# Design review: a 70-residue minibinder against a MEKHLA domain-containing protein

The target is a MEKHLA domain-containing protein from an unclassified Endozoicomonas; the sequence may be one domain of it: MISPQDPFLQQQGLLMANSYHTLRGQLLCGLPLNDSELGKKLYEHPSVILSHGTESDPVFCYGNLSAQSLFEMDWNTLTQMPSRHSAEQLNREERDRLLKIVSESGYIKNYSGIRVSSTGRRFLIEQAVVWNLYDEEDKYRGQAAKFNDWTFL

The starting minibinder, in which all binder numbering begins at Gly1: GYVRVEERVDEARFERRRAAVREALLRVENEPGIRFSVEFFQVDEDSPLPFFVVLFGRGAEPVIEEVLRQ

Modelled complex:
């Protein structure tokens, strides 16, 4: 279980927020980029926020409290899961095509898709934003997603 | 089987299609033998393309035709 004060949360929060601002010209969750508690505030934010790394079969490296609640997984379980396991039976070729589109465009918005919790609950997410993560040297560090709308099916 | 549809649409049509997809999913949740999944998204703030749909299951094609009529 990760502490809300864990330095990783501030580090990853800054990565997500700076990338979001660079790509979209907007503040992630309305939070100032110089907020010393940015990571804690994102971690506790009511929007679901997730990110994964750069592996060819990417694994989640971050999920805030809202993500853990919705997917019914604790931090340790969530951050060991390949991101493809959260999606309902999407054809692998179509998933790869989506990932390529996001990689080339930098971000997408108004994303909708069906996700599945660890107990098998299906839900439709709506109006999600998915964006690339770049560090201060402009090196690709993975992707993040944020949404605050979902409907259980 | 699955059906893949990709179409360029304007923002107003994208929003109508998004709403139609949600209503279709809620309608078929209780219908045995009908199950589908969808994905769609917008790449550009000013040009919501592509609209991308992937469907699974028996009976999905009439639902997709209804959505695409929007």

The site combines a target helix (Leu90 to Ile101), two strands (Tyr107 to Arg115 and Arg122 to Gln127) and a short stretch at Thr151 to Leu153. Greasy residues such as Leu98, Ile101, Ile108 and Leu124 sit among charged ones: Glu88, Glu94 and Glu126 on one side of the ledger, Arg97, Lys109, Arg115 and Arg122 on the other. In the starting model, binder helix 1 covers Leu124, Glu126 and Leu153, while binder strand 2 forms backbone hydrogen bonds with target Lys109 and Ser112.

Every structure and every binding outcome below is computed, not measured. Each variant is compared with the running best, which at first is the starting design.

## 1. L25V

The replacement trims Leu25, on binder helix 1, to valine. The variant is predicted to rank about level with the running best, which stays unchanged. Leu25 packs against target Ile114, Leu124 and Leu153; Val25 keeps only Leu153. Valine is still greasy but smaller, which probably explains the shorter reach, yet the lost contacts carry no visible predicted cost.

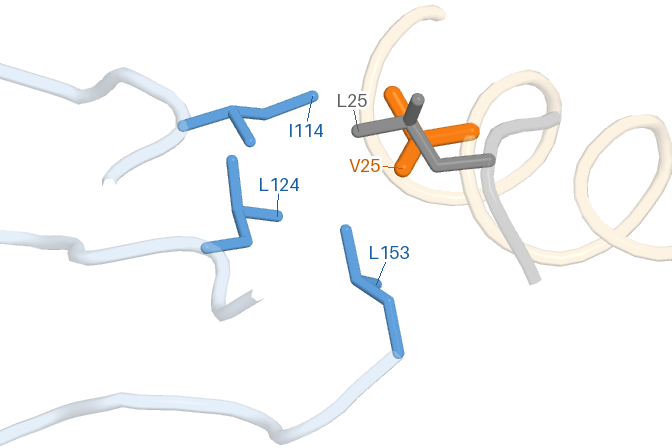
L25V beside target Ile114, Leu124 and Leu153, with the old side chain gray, the new one orange and the target's residues blue. These views use one predicted model apiece and draw its polar contacts as dashes; only those that persist from model to model count as bonds in the text.

## 2. E39W

On binder strand 2, Glu39 becomes tryptophan. This variant scores below the running best in the predictions, so Glu39 stays. Glu39 hydrogen-bonds to target Tyr111 and rests against it. The model finds no dependable position for Trp39, so its contacts cannot be read. A plausible reason for the loss is that a bulky, uncharged ring cannot replace the small acid's polar contact.

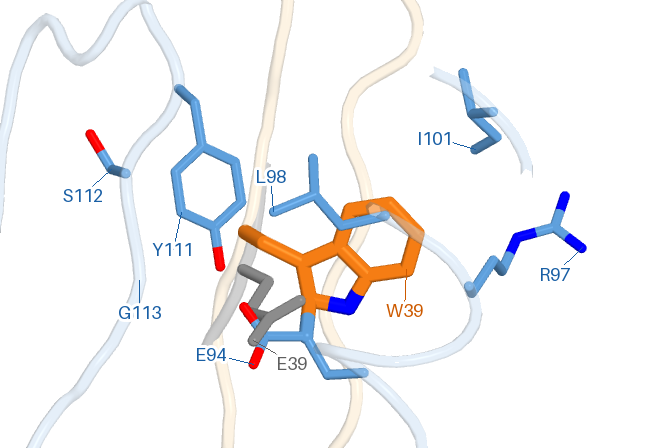
E39W in the neighborhood of target Glu94, Arg97, Leu98, Ile101, Tyr111, Ser112 and Gly113.

## 3. E6D

Glu6, on binder strand 1, is shortened to aspartate. No real change is predicted, and the running best carries on with Glu6. In the running best, Glu6 makes only slight contact with target Arg97, whereas Asp6 is modelled in a salt bridge with it. Both side chains carry a negative charge, which likely suits Arg97 either way; the extra salt bridge does not lift the predicted ranking.

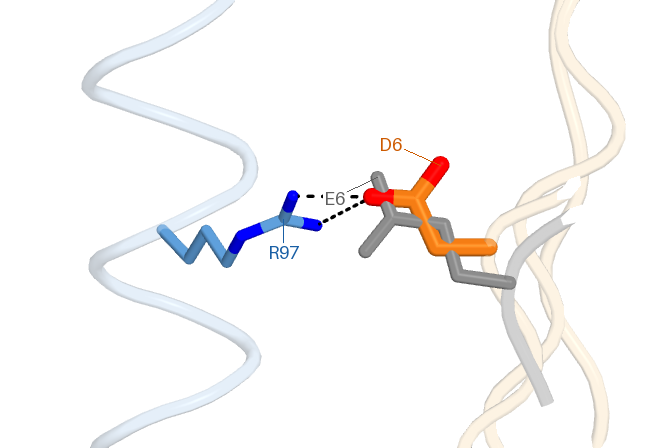
E6D facing target Arg97.

## 4. E23A

This replacement removes a charged side chain from binder helix 1, turning Glu23 into alanine. The result is a predicted gain, and Ala23 is carried forward in the new running best. Neither Glu23 nor Ala23 holds a steady contact with the target. Elsewhere, binder Leu26 now packs against target Thr151, and binder Ser37 hydrogen-bonds to target Glu88. Those shifts accompany the gain, but nothing at position 23 itself explains it.

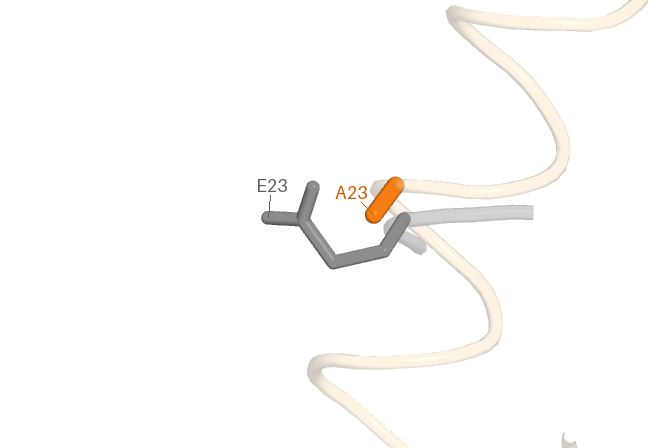
E23A on binder helix 1, with no target residue close enough to be drawn.

## 5. R4L

Arg4, on binder strand 1, becomes leucine. The variant ranks worse by prediction, and Arg4 is kept. Arg4 packs on target Glu94 and Arg97 and forms a salt bridge with Glu94, despite the like charge of Arg97 nearby. Leu4 only grazes Arg97. Binder Tyr2 also loses its hydrogen bond and packing at Glu94, while binder Arg22 gains a hydrogen bond to Thr151. The likeliest reason for the loss is that leucine has no positive charge to offer Glu94.

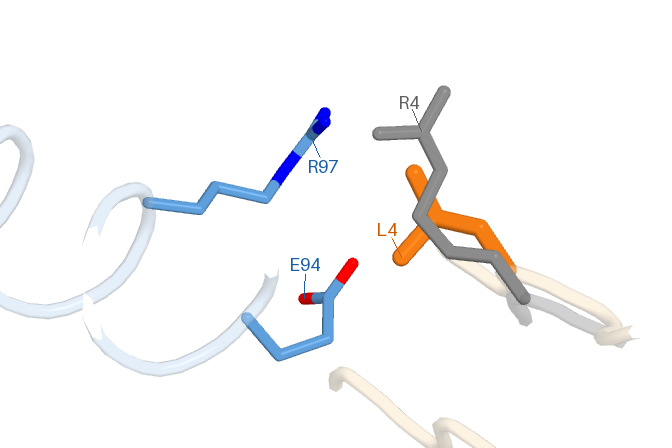
R4L next to target Glu94 and Arg97.

## 6. V38N

Here Val38, on binder strand 2, gives way to asparagine. A large predicted loss follows, so Val38 remains. Valine lies close to target Ser112, Gly113, Ile114 and Leu124, though it touches them only lightly. Asn38 has no reliable modelled placement. Swapping a greasy side chain for a polar one near Ile114 and Leu124 may be the problem, but the light original contacts do not by themselves account for so large a drop.

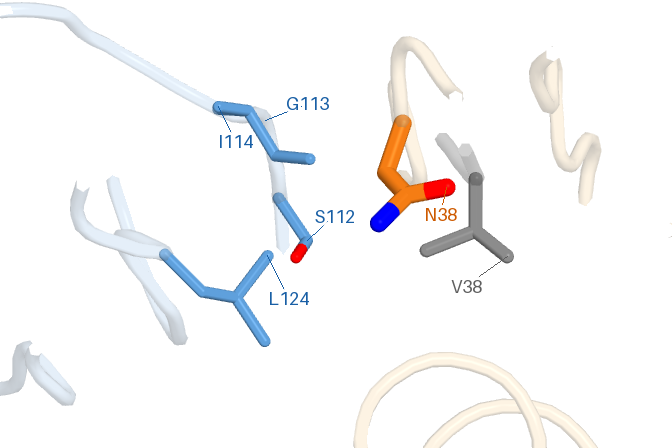
V38N near target Ser112, Gly113, Ile114 and Leu124.

## 7. F41D

Phe41, also on binder strand 2, is replaced by aspartate. The variant scores far below the running best in the predictions and is not carried forward. Phe41 packs against target Leu98, Ile101, Ile108 and Tyr111, a largely greasy pocket. Asp41 cannot be placed with confidence. The probable reason is plain: a small, charged side chain is a poor substitute for a large aromatic one among such neighbors.

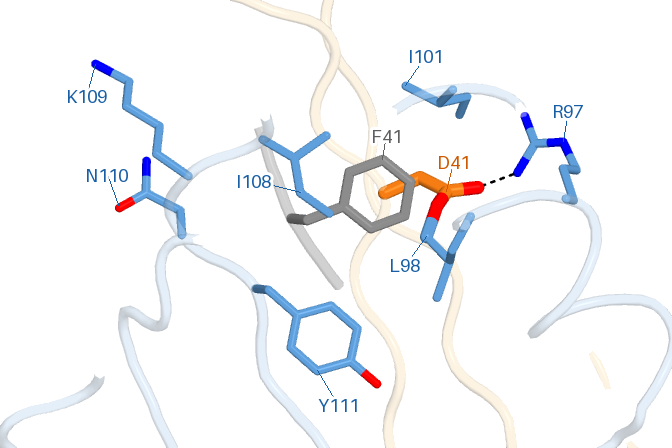
F41D at target Arg97, Leu98, Ile101, Ile108, Lys109, Asn110 and Tyr111.

## 8. L55I

Leu55, on binder strand 3, becomes its isomer isoleucine. A loss is predicted, and the running best keeps Leu55. Leucine has no steady target contact here, while Ile55 packs against target Glu94. Binder Arg22 also gains a hydrogen bond to Thr151. Against that, three contacts disappear: Tyr2 with Glu94, Leu26 with Thr151, and Ser37 with Glu88. The local contact improves as the ranking falls, so the cost may lie in these shifts elsewhere.

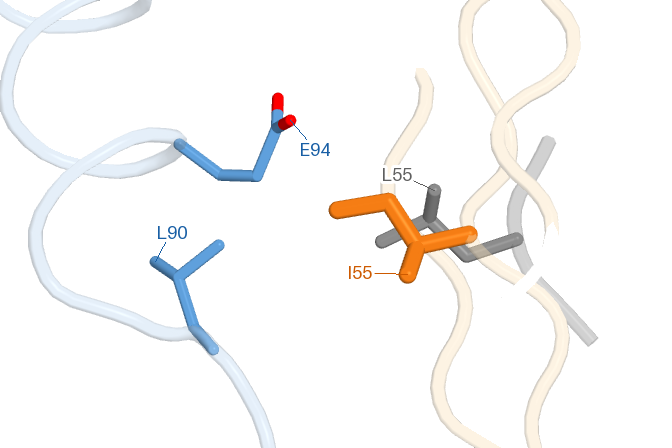
L55I by target Leu90 and Glu94.

## 9. F14M

On binder helix 1, Phe14 is exchanged for methionine. This ranks worse than the running best in the predictions, and Phe14 stays. Phe14 packs against target Asn110; Met14 makes no steady contact with the target, although binder Leu26 picks up packing on Leu153. The loss plausibly reflects the missing flat aromatic surface against Asn110.

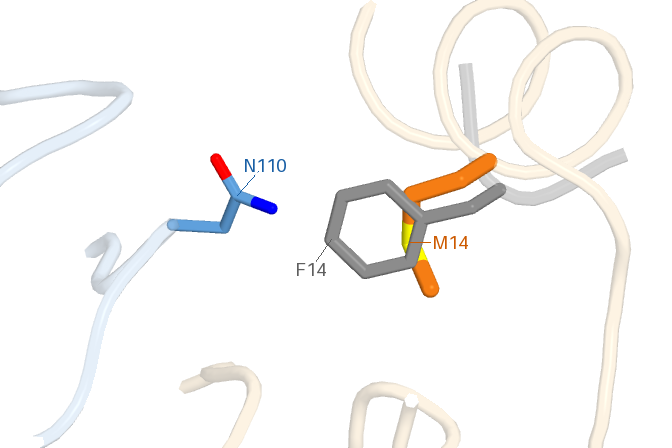
F14M and target Asn110.

## 10. E6Y

Position 6 on binder strand 1 changes again, this time from glutamate to tyrosine. The variant is predicted to be worse, leaving Glu6 in place. In the current running best, Glu6 forms a salt bridge with target Arg97. Tyr6 has no steady target contact, though binder Phe52 gains packing on Ile101. Unlike the aspartate tried earlier, tyrosine carries no negative charge for Arg97, which is the likely weakness.

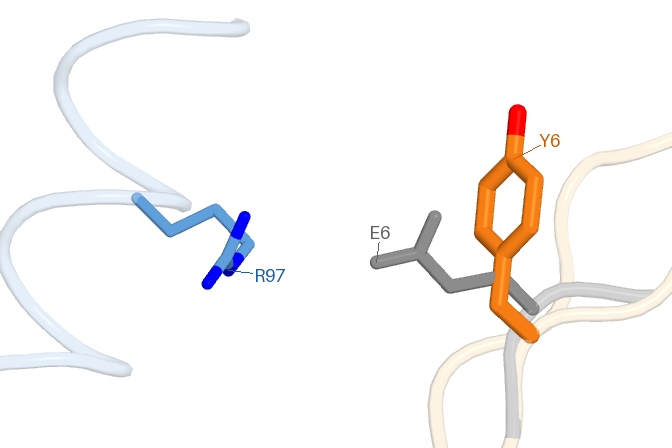
E6Y opposite target Arg97.

## 11. D44V and F51E

Two replacements arrive together: Asp44, in a binder loop, becomes valine, and Phe51, on binder strand 3, becomes glutamate. The pair scores below the running best by prediction, and neither is kept. Val44 gains packing on target Tyr107 and Lys109, while Glu51 loses Phe51's light touch on Ile101. Binder Glu45 gives up salt bridges with target Arg24 and Lys109. Binder Ser37 trades its hydrogen bond with Glu88 for one with Asn91, and binder Glu39 gains a salt bridge with Arg115. Lost charge pairing at Glu45 may contribute, but the two replacements cannot be judged separately.

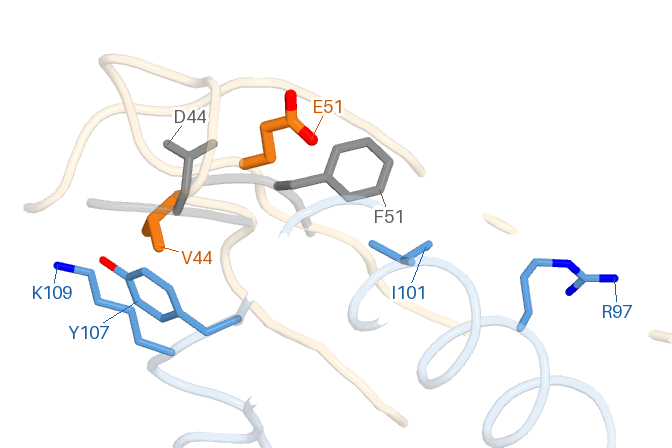
D44V and F51E with target Arg97, Ile101, Tyr107 and Lys109.

## 12. F14L and F36W

This variant joins F14L, on binder helix 1, to F36W, on binder strand 2. Together they bring a large predicted loss, and the running best is unchanged. Phe14 packs on target Asn110, and the backbone of Phe36 hydrogen-bonds to target Arg122. Neither Leu14 nor Trp36 has a trustworthy modelled position. Leucine, like methionine before it, lacks the aromatic ring of Phe14, but how much of the drop belongs to each replacement is unknown.

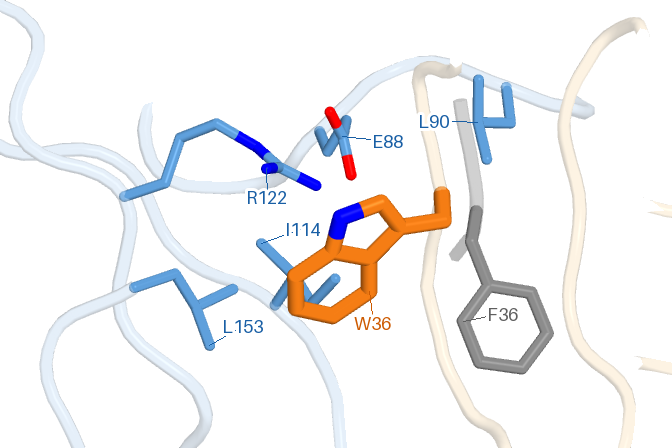
F36W, laid onto the earlier design's pose, near target Glu88, Leu90, Ile114, Arg122 and Leu153.

## 13. S37E

Ser37, on binder strand 2, is replaced by glutamate. The variant ranks far better in the predictions and becomes the new running best. Ser37 has a single hydrogen bond, to target Glu88. Glu37 instead packs on Leu90 and Asn91, hydrogen-bonds to Asn91 and forms a salt bridge with Arg122, even with the like charge of Glu88 close by. Binder Tyr2 moves from Glu94 to Leu90, and Arg22 exchanges packing on Leu124 for a hydrogen bond to Thr151. The longer, negatively charged side chain probably earns its gain through Arg122 and Asn91.

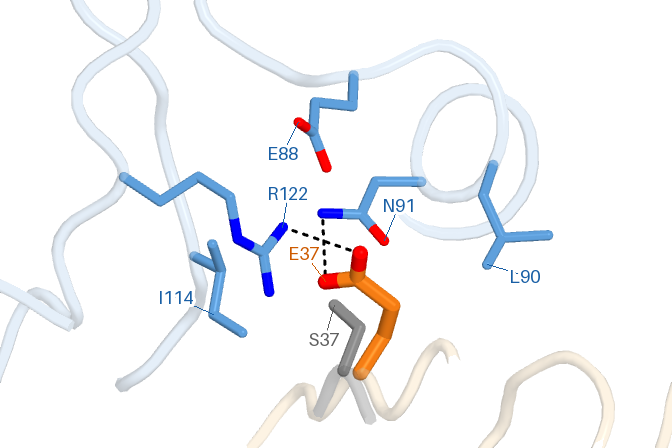
S37E among target Glu88, Leu90, Asn91, Ile114 and Arg122.

## 14. F40M and F41W

Neighboring residues on binder strand 2 change together, Phe40 to methionine and Phe41 to tryptophan. A further gain is predicted, and both replacements are carried forward. Met40 keeps the backbone hydrogen bond and packing at target Ser112. Trp41 keeps Phe41's packing on Leu98, Ile101, Ile108 and Tyr111, and binder Arg22 regains Leu124. Tryptophan's larger aromatic surface may help in that pocket, but the pair is untested apart, so neither can take the credit.

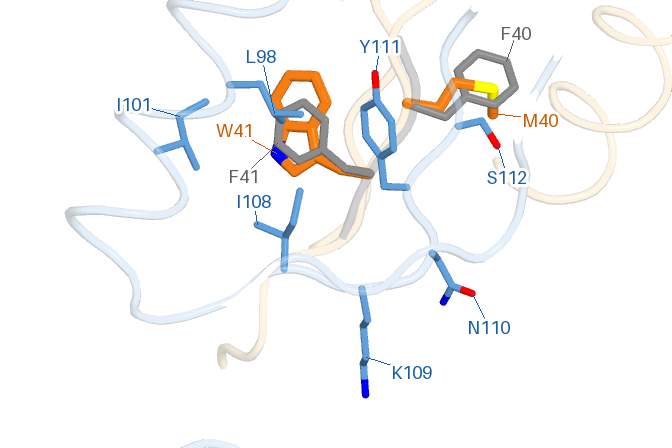
F40M and F41W against target Leu98, Ile101, Ile108, Lys109, Asn110, Tyr111 and Ser112.

## 15. E37S and E39D

Two acids on binder strand 2 are cut back: Glu37 returns to serine, and Glu39 shortens to aspartate. The predicted loss is large, and both glutamates stay. Ser37 keeps only faint contacts, without the links to target Asn91 and Arg122. Asp39 still hydrogen-bonds to and packs on Tyr111, but gives up Glu94 and the salt bridge with Arg115. Packing by binder Leu26 on Leu153, Arg35 on Leu90 and Phe56 on Asn91 also goes. Shorter reach toward the arginines is a likely reason. The loss at position 37 agrees with the gain from S37E, while the share due to Asp39 remains open.

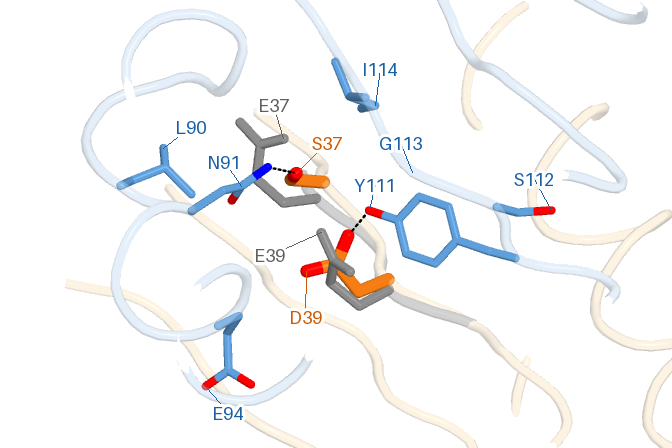
E37S and E39D around target Leu90, Asn91, Glu94, Tyr111, Ser112, Gly113 and Ile114.

## 16. F56Y

Phe56, on binder strand 3, takes on a hydroxyl group as tyrosine. The prediction shows essentially no difference, so the running best retains Phe56. Both rings pack on target Leu90, Asn91 and Glu94. Tyr56 adds a hydrogen bond to Asn91, while binder Arg35 loses its packing on Arg122. The shared aromatic ring probably explains why the two are so close.

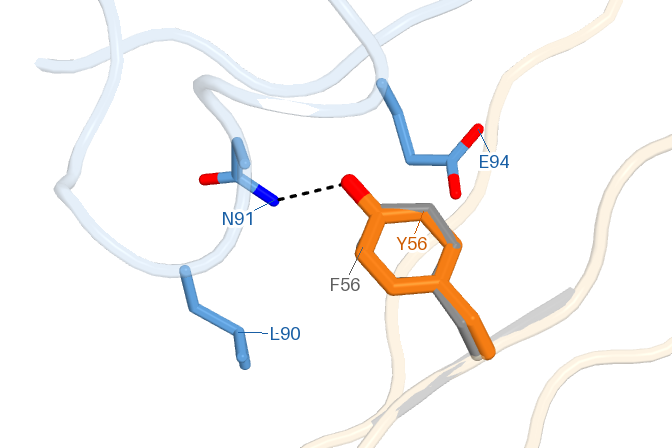
F56Y at target Leu90, Asn91 and Glu94.

## 17. E29Y and V38M

The last pair places tyrosine at Glu29, on binder helix 1, and methionine at Val38, on binder strand 2. It falls far below the running best in the predictions, and neither replacement is kept. Tyr29 still packs on target Arg122 and Leu153, and adds Ile114 and a hydrogen bond to Glu88, but the salt bridge with Arg122 is gone. Met38 packs on Ser112, where valine made only light contact. Binder Tyr2 returns from Leu90 to Glu94, and packing by Arg4 on Glu94 and Leu26 on Leu153 is lost. Losing the negative charge opposite Arg122 may matter, though the pair leaves the blame undivided.

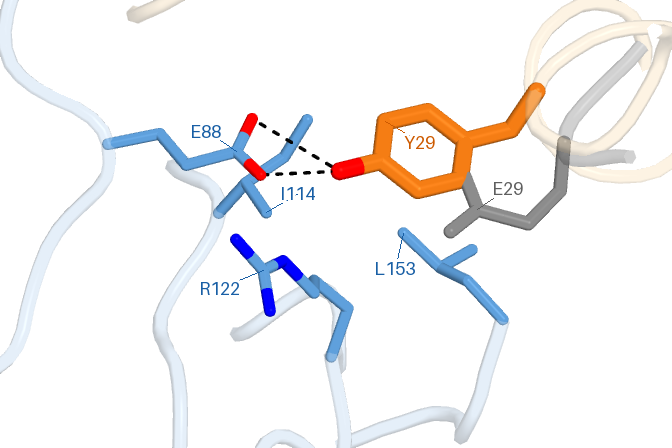
E29Y with target Glu88, Ile114, Arg122 and Leu153.

## The final design

The overall best is the variant from trial 14, carrying E23A, S37E, F40M and F41W. It is predicted to rank far better than the starting design, with a confidently modelled interface: GYVRVEERVDEARFERRRAAVRAALLRVENEPGIRFEVEMWQVDEDSPLPFFVVLFGRGAEPVIEEVLRQ

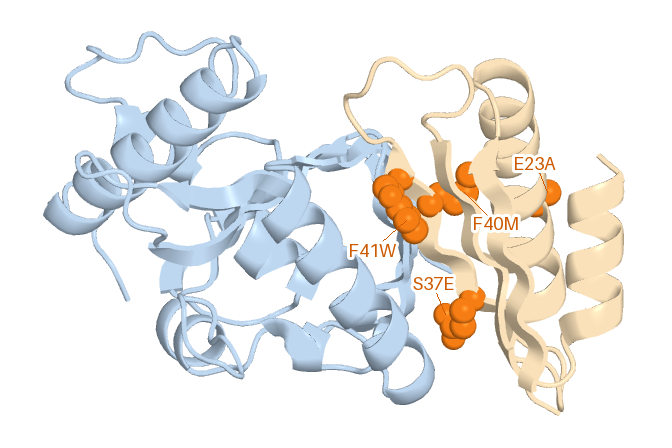
The whole final complex, with the target pale blue, the binder pale orange and the side chains that differ from the start shown as orange spheres.

## What this target wants from a binder

The predictions favor a binder whose strand 2 carries much of the interface. Position 37 wants glutamate, long enough to reach target Asn91 and Arg122; this is the clearest lesson, since S37E was tried alone. Position 41 wants a large aromatic for the pocket of Leu98, Ile101, Ile108 and Tyr111. Tryptophan is the current choice, though its gain came jointly with Met40, and aspartate is strongly disfavored. Valine is the safest choice at 38: asparagine alone does badly, and methionine fails alongside E29Y. Glutamate suits 39 better than tryptophan, while aspartate there lacks a separate test.

Around that strand, charge should match charge. The predictions favor arginine at 4 for target Glu94 and an acid at 6 for Arg97, with glutamate and aspartate about equal. Glutamate at 29 faces Arg122, but its value has been probed only in a pair. Phenylalanine at 14 is preferred over methionine, position 56 accepts phenylalanine or tyrosine, and position 25 tolerates leucine or valine.

What to avoid, on these predictions, is a charge in the greasy pocket, a greasy side chain in place of Arg4, and the loss of acids that face target arginines. Contacts are not the whole story either: E23A helps without touching the target, and L55I hurts while gaining a contact.